# Mutations in a minibinder against a BON domain-containing protein

The target was a BON domain-containing protein from Acidiphilium.

Target sequence: MPKTRPTASGGRLPWFVEPNAISVTVEGGAVRLSGTVHSPHERNLAATTAWSAPGTITVDNNITVS

Starting binder sequence: MKKASDLITALLTKFAIKLLRLIRQADEDSIEEIKERAKKLLKKAIKKLGEEASEETVKEFKKHIKKVLERLVKELGTEGGEEFIKFLKKLLE

All structures were predictions, and the binding outcomes were computed from their interfaces rather than measured.

(1) The first candidate carried His64→Tyr in binder helix 3, where the histidine rested against target Pro54. In the model, this rendered the binder no more or less sticky toward the target. Tyrosine met the same proline, suggesting that either ring could cover it. The starting design remained the reference, the best design so far.

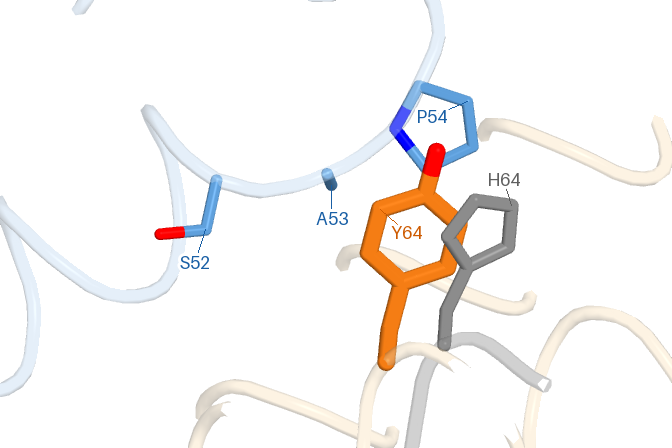
His64→Tyr beside target Ser52, Ala53 and Pro54, with the old side chain gray, the new one orange and target residues blue. Dashes in these pictures mark polar contacts in a single prediction; only those that persist from model to model count as bonds in the text.

(2) Thr13→Lys, Phe15→Asp and Lys18→Gln were combined in helix 1. Thr13 lay against target Val24 and Ala46, Phe15 had no steady contact, and Lys18 grazed target Phe16. Predicted affinity worsened, and the reference was kept. The candidate could not be placed reliably on the target. A charged lysine among nonpolar side chains was a plausible cause, although the three mutations were not separated.

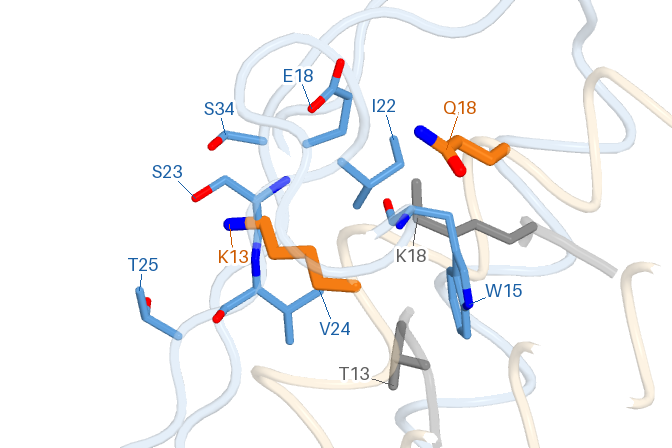
Thr13→Lys and Lys18→Gln, overlaid on the earlier pose, near target Trp15, Glu18, Ile22 and Val24.

(3) Thr13→Val exchanged a hydroxyl for a methyl group beside target Val24 and Ala46. This appeared to leave predicted affinity higher, and the candidate became the reference. Valine kept both contacts and added target Thr49 and Ala50, while binder Ile8 and Leu12 gained target Pro54 and Ala53, respectively. This largely nonpolar pocket probably favored a side chain of threonine's shape with no polar group to bury.

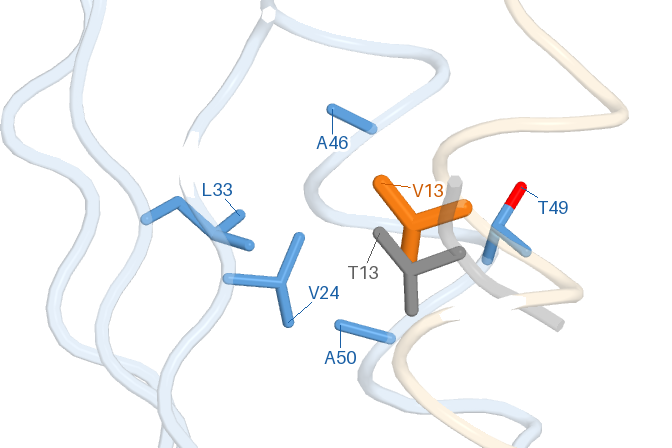
Thr13→Val among target Val24, Leu33, Ala46, Thr49 and Ala50.

(4) Lys44→Arg altered a helix 2 residue with no steady target contact in the reference. Put simply, the binder was predicted to stick just as before, and the mutation was not retained. Arginine hydrogen-bonded to the backbone of target Leu13 and lay against Trp15. Binder Lys14 and Ala45 also reached that tryptophan, and Lys48 met target Phe16. These contacts involved a target loop, whose possible flexibility may have limited their value.

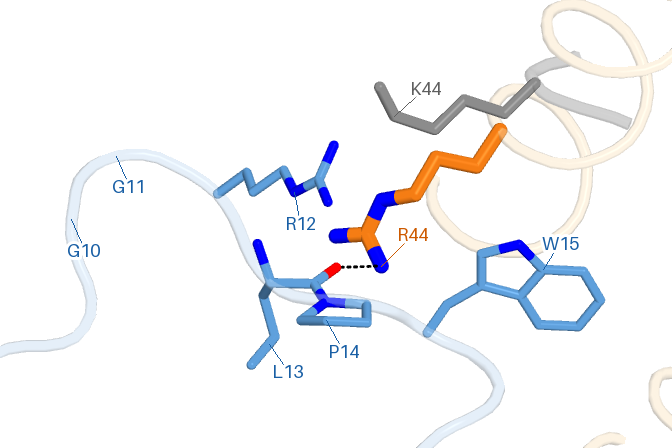
Lys44→Arg beside the target segment from Gly10 to Trp15.

(5) Val13→Ile and Arg24→Lys in helix 1 were combined with Lys44→Arg. Val13 contacted target Val24, Ala46, Thr49 and Ala50, Arg24 brushed target His41, and Lys44 had no consistent partner. The mutations rendered the modelled binder neither more nor less sticky, so the reference stood. Isoleucine kept the pocket contacts and reached target Leu33, suggesting room for one more carbon. Binder Thr9 lost target Val31, and His64 lost a hydrogen bond to the backbone of target Ser52.

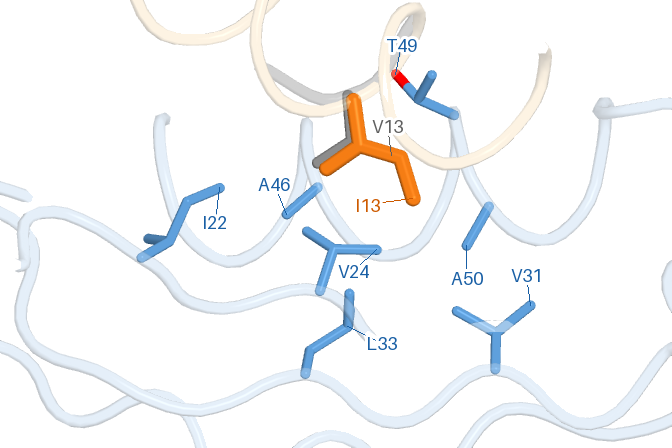
Val13→Ile among target Val24, Leu33, Ala46, Thr49 and Ala50.

(6) Val13→Arg replaced the valine lying between target Val24, Ala46, Thr49 and Ala50. Computed affinity worsened greatly, and the candidate was set aside. No dependable binding arrangement emerged. Arginine was probably too long for the pocket, which also offered no acidic partner to offset the cost of burying its charge.

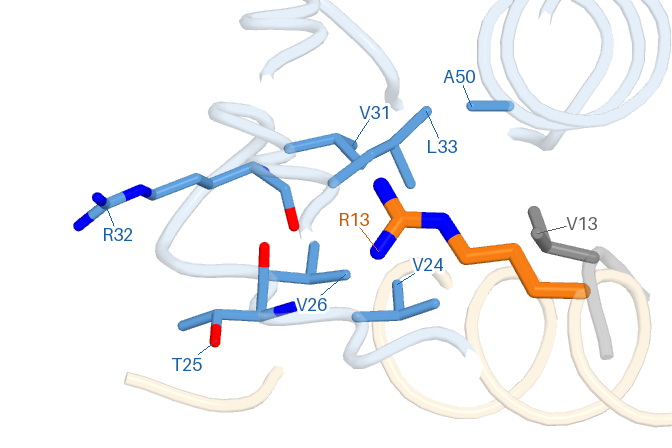
Val13→Arg, overlaid on the earlier pose, near target Val24, Val31, Leu33 and Ala50.

(7) Lys44→Ile placed a branched, nonpolar residue in helix 2, where lysine made no lasting target contact. This seemed to leave predicted affinity about where it was, and the reference was unchanged. Isoleucine touched target Phe16, while binder His64 lost its hydrogen bond to target Ser52. As with arginine at this position, reaching the loop brought no evident net benefit.

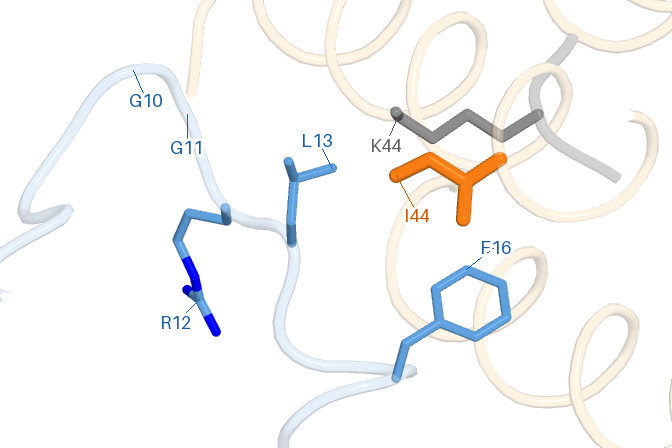
Lys44→Ile near target Arg12, Leu13 and Phe16.

(8) Asp6→Tyr and Arg24→Phe in helix 1 accompanied Glu75→Ile in helix 3. Asp6 lay against target Val26, while Glu75 contacted target His41 and Arg24 only skimmed it. In short, the binder was predicted to stick less tightly, and none of the mutations was kept. Its position on the target was uncertain, so contacts could not explain the decline. One or more of these peripheral sites may have suited a charged, water-exposed residue better than a bulky hydrophobic one.

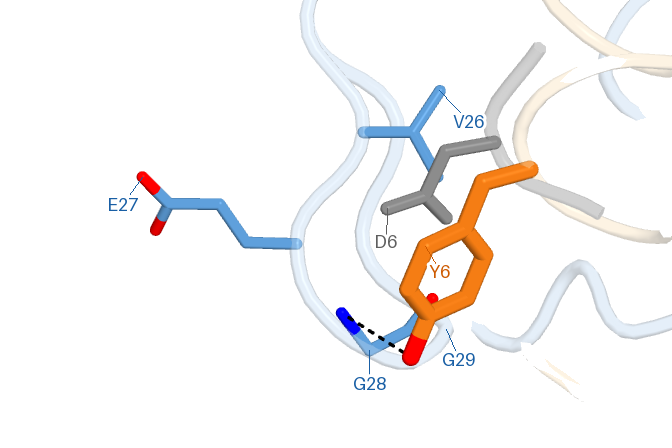
Asp6→Tyr beside target Val26, Glu27, Gly28 and Gly29.

(9) Val13→Phe introduced an aromatic ring where valine met target Val24, Ala46, Thr49 and Ala50. In the prediction, it rendered the binder far less sticky, and valine was retained. The model found no convincing placement for the candidate. Since isoleucine had been tolerated, the likely problem was the size and rigidity of the ring, which hydrophobicity could not make up for.

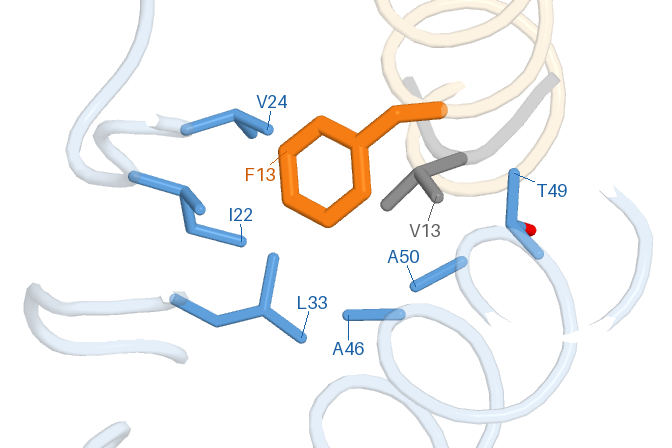
Val13→Phe among target Ile22, Val24, Leu33, Ala46 and Thr49.

(10) Leu11→Phe, Leu12→Phe and Ile17→Met were made together in helix 1. Leu11 had no steady partner, Leu12 touched target Ala53, and Ile17 contacted target Ile22, Glu42, Leu45 and Ala46. Predicted affinity was maintained, as was the reference. Phe11 reached target Trp15, Phe12 covered target Ser52 through Pro54, and Met17 met target Ile22, Ala46 and Thr49. Binder Thr9 gained a hydrogen bond to the backbone of target Pro54 but lost Val31 and Ala53, and binder Val13 lost target Ala46. Gains and losses may have cancelled.

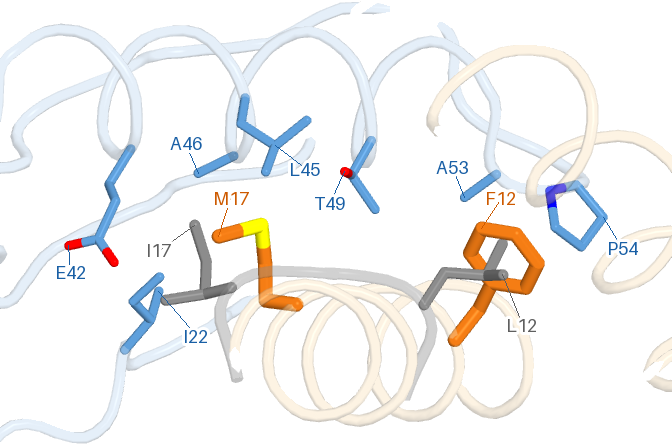
Ile17→Met and Leu12→Phe with target Ile22, Ala46, Thr49, Ala53 and Pro54.

(11) Arg24→Lys was tested alone, at a helix 1 site in marginal contact with target His41. It appeared to leave expected affinity where it was and was not adopted. Lysine only brushed target Ser39 and His41, and binder His64 lost its hydrogen bond to target Ser52. Exchanging positive residues at the rim probably mattered little.

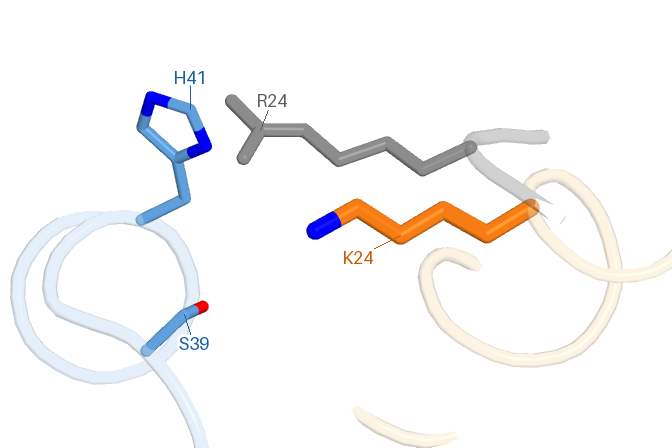
Arg24→Lys near target Ser39 and His41.

(12) Leu20→Tyr changed a helix 1 residue lying against His41, Glu42 and Leu45 of the target helix. Put simply, the binder was predicted to stick more tightly, and this candidate became the reference. Tyrosine kept the same partners, while binder Lys18 gained target Phe16 and His64 lost its bond to target Ser52. A broad ring with a polar tip may have suited this mixed surface, covering the leucine while remaining compatible with its polar neighbors.

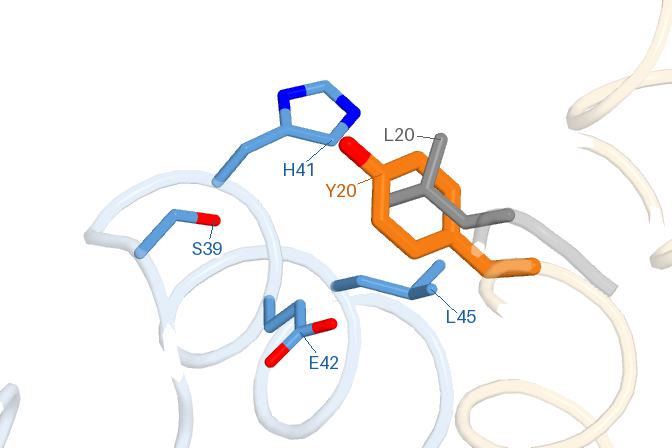
Leu20→Tyr beside target Ser39, His41, Glu42 and Leu45.

(13) Ala10→Ile, Arg37→Glu and His64→Tyr fell in helices 1, 2 and 3, respectively. Ala10 touched target Val24, Arg37 had no stable contact, and His64 rested on target Pro54. Together they rendered the modelled binder stickier, and all three entered the reference. Ile10 and Tyr64 kept those partners, Glu37 grazed target Trp15, Glu75 gained target His41, and Lys18 lost target Phe16. Fuller nonpolar packing by Ile10 was plausible, given that His64→Tyr alone had been neutral in the starting design, but its contribution was not isolated.

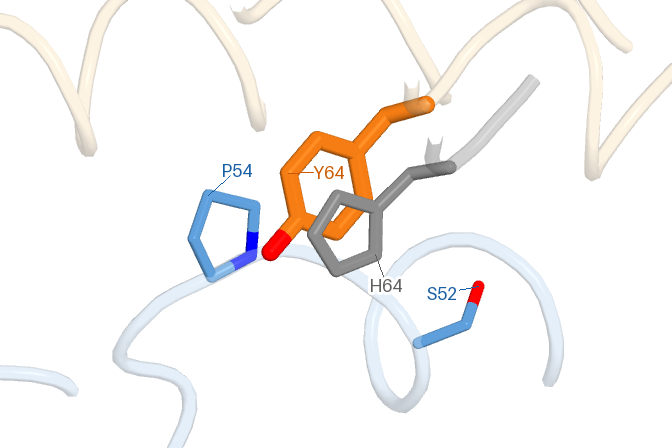
His64→Tyr beside target Ser52 and Pro54.

(14) Ile17→Leu moved the branch point of a helix 1 side chain contacting target Ile22, Glu42, Leu45 and Ala46. Computed affinity held steady, and the reference kept isoleucine. Leucine reached the same residues, suggesting that this site accepted either shape of a medium-sized nonpolar group.

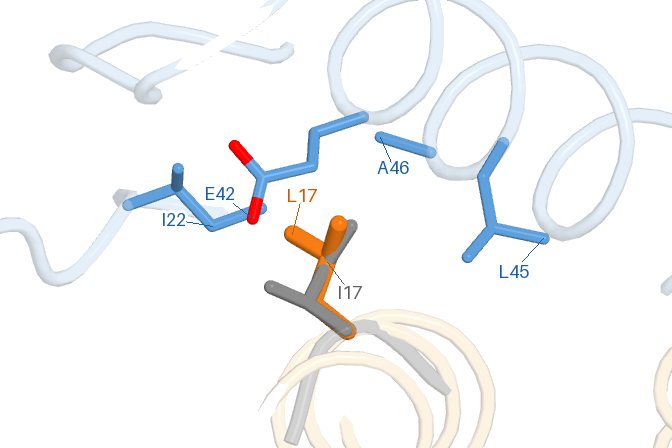
Ile17→Leu among target Ile22, Glu42, Leu45 and Ala46.

(15) Asp6→Glu lengthened the acidic helix 1 residue beside target Val26. Predicted affinity seemed to stay where it was, and the reference stood. Glutamate kept that contact and hydrogen-bonded to the backbone of target Gly28. Binder Ile10 gained target Val26, while Ala16 lost target Leu45. A hydrogen bond at the edge probably added little because water could supply a similar one.

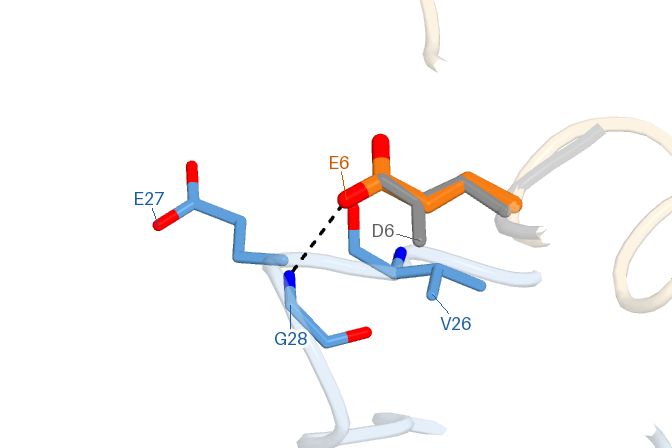
Asp6→Glu beside target Val26, Glu27 and Gly28.

(16) Lys18→Arg altered a helix 1 residue that lay against target Trp15 in the reference. In brief, the binder was expected to stick much as before, and the mutation was not carried forward. Arginine traded the tryptophan contact for a salt bridge with target Glu18. The charge pair may only have compensated for the lost packing.

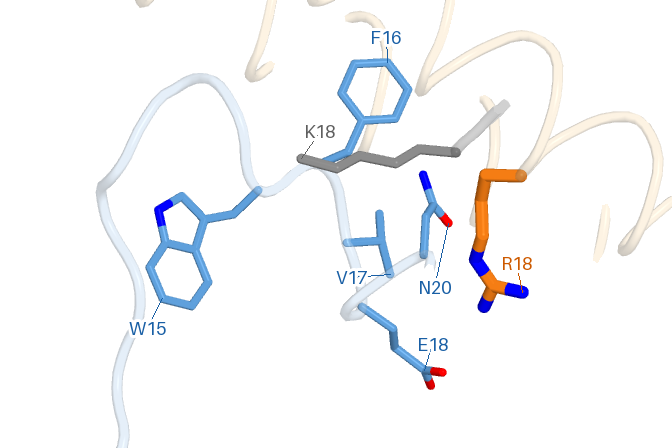
Lys18→Arg near target Trp15, Phe16, Glu18 and Asn20.

(17) Lys14→Tyr and Lys18→Val in helix 1 were combined with Leu72→Ile in helix 3. The old residues contacted target Val24, Trp15 and Leu45, respectively. In the model, the mutations rendered the binder stickier, and the candidate became the reference. The binder shifted, with Tyr14 spanning target Leu13, Pro19, Ile22 and Val24, Val18 meeting target Pro19, and Ile72 staying on target Leu45. Binder Ile10, Leu11 and Phe15 gained target Val26, Leu13 and Phe16, respectively, while Ile17 lost target Ala46 and Arg21 lost its packing against target Glu42. Replacing the lysines may have let the target's hydrophobic loop settle against helix 1, although no single mutation could be credited.

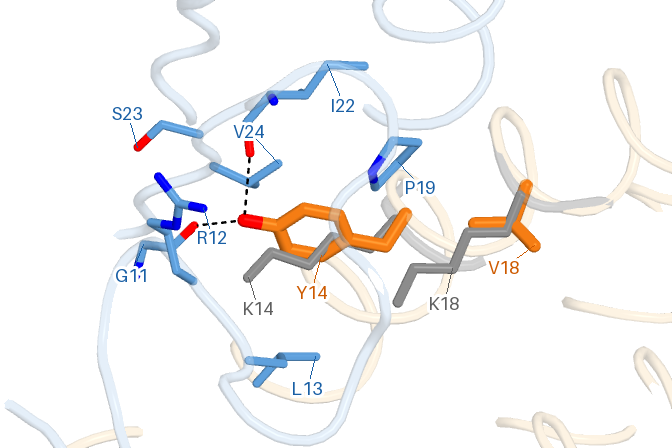
Lys14→Tyr and Lys18→Val, with the old binder overlaid on the new pose, near target Leu13, Pro19, Ile22 and Val24.

(18) Val13→Gln put a neutral amide where valine contacted target Val24, Ala46, Thr49 and Ala50. Predicted affinity fell sharply, and the reference was kept. No reliable complex was obtained. Glutamine probably brought too much length and polarity to the pocket, even without a charge.

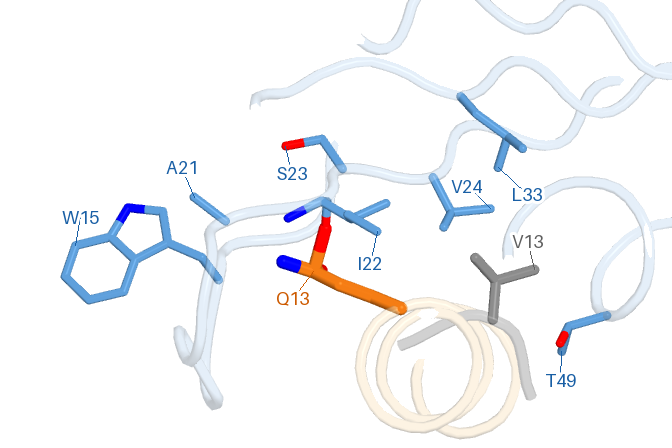
Val13→Gln, overlaid on the earlier pose, near target Ile22, Val24, Leu33 and Thr49.

The best design was candidate 17, which had a confidently modelled interface and was predicted to bind far better than the start. It carried Ala10→Ile, Thr13→Val, Lys14→Tyr, Lys18→Val, Leu20→Tyr, Arg37→Glu, His64→Tyr and Leu72→Ile.

Final binder sequence: MKKASDLITILLVYFAIVLYRLIRQADEDSIEEIKEEAKKLLKKAIKKLGEEASEETVKEFKKYIKKVLERIVKELGTEGGEEFIKFLKKLLE

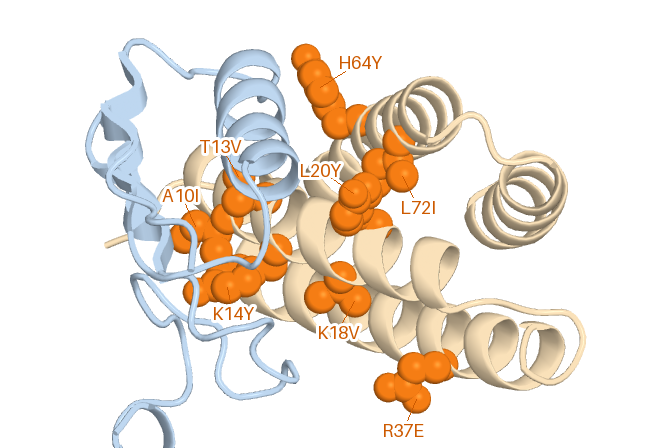
The final complex, with the target pale blue, the binder pale orange and side chains that differ from the start as orange spheres.

Overall, the predictions favored a largely nonpolar face on binder helix 1, laid between the target strand bearing Val24 and Val26 and the target helix bearing Leu45 and Ala46. Binder position 13 was the most demanding site tested and called for a compact, branched hydrophobic residue: valine surpassed threonine, and isoleucine was tolerated. Position 17 accepted isoleucine or leucine, and position 20 favored tyrosine over leucine against target His41, Glu42 and Leu45.

Binder Ile10, Tyr14 and Val18 extended the nonpolar face over the target strand and adjoining loop, although each was favored only as part of a combination. Helix 3 supported the interface with a ring at position 64 on target Pro54 and an aliphatic residue at position 72 on target Leu45. At the polar edge of the final model, binder Arg21 formed a salt bridge with target Glu42, and binder Glu75 hydrogen-bonded to target His41.

The predictions most strongly disfavored charged, long polar or aromatic side chains at binder position 13. They also disfavored replacing the charged residues at positions 6, 24 and 75 together with bulky hydrophobic ones. Extra hydrogen bonds or salt bridges from positions 6, 18 and 44 brought no predicted gain in affinity.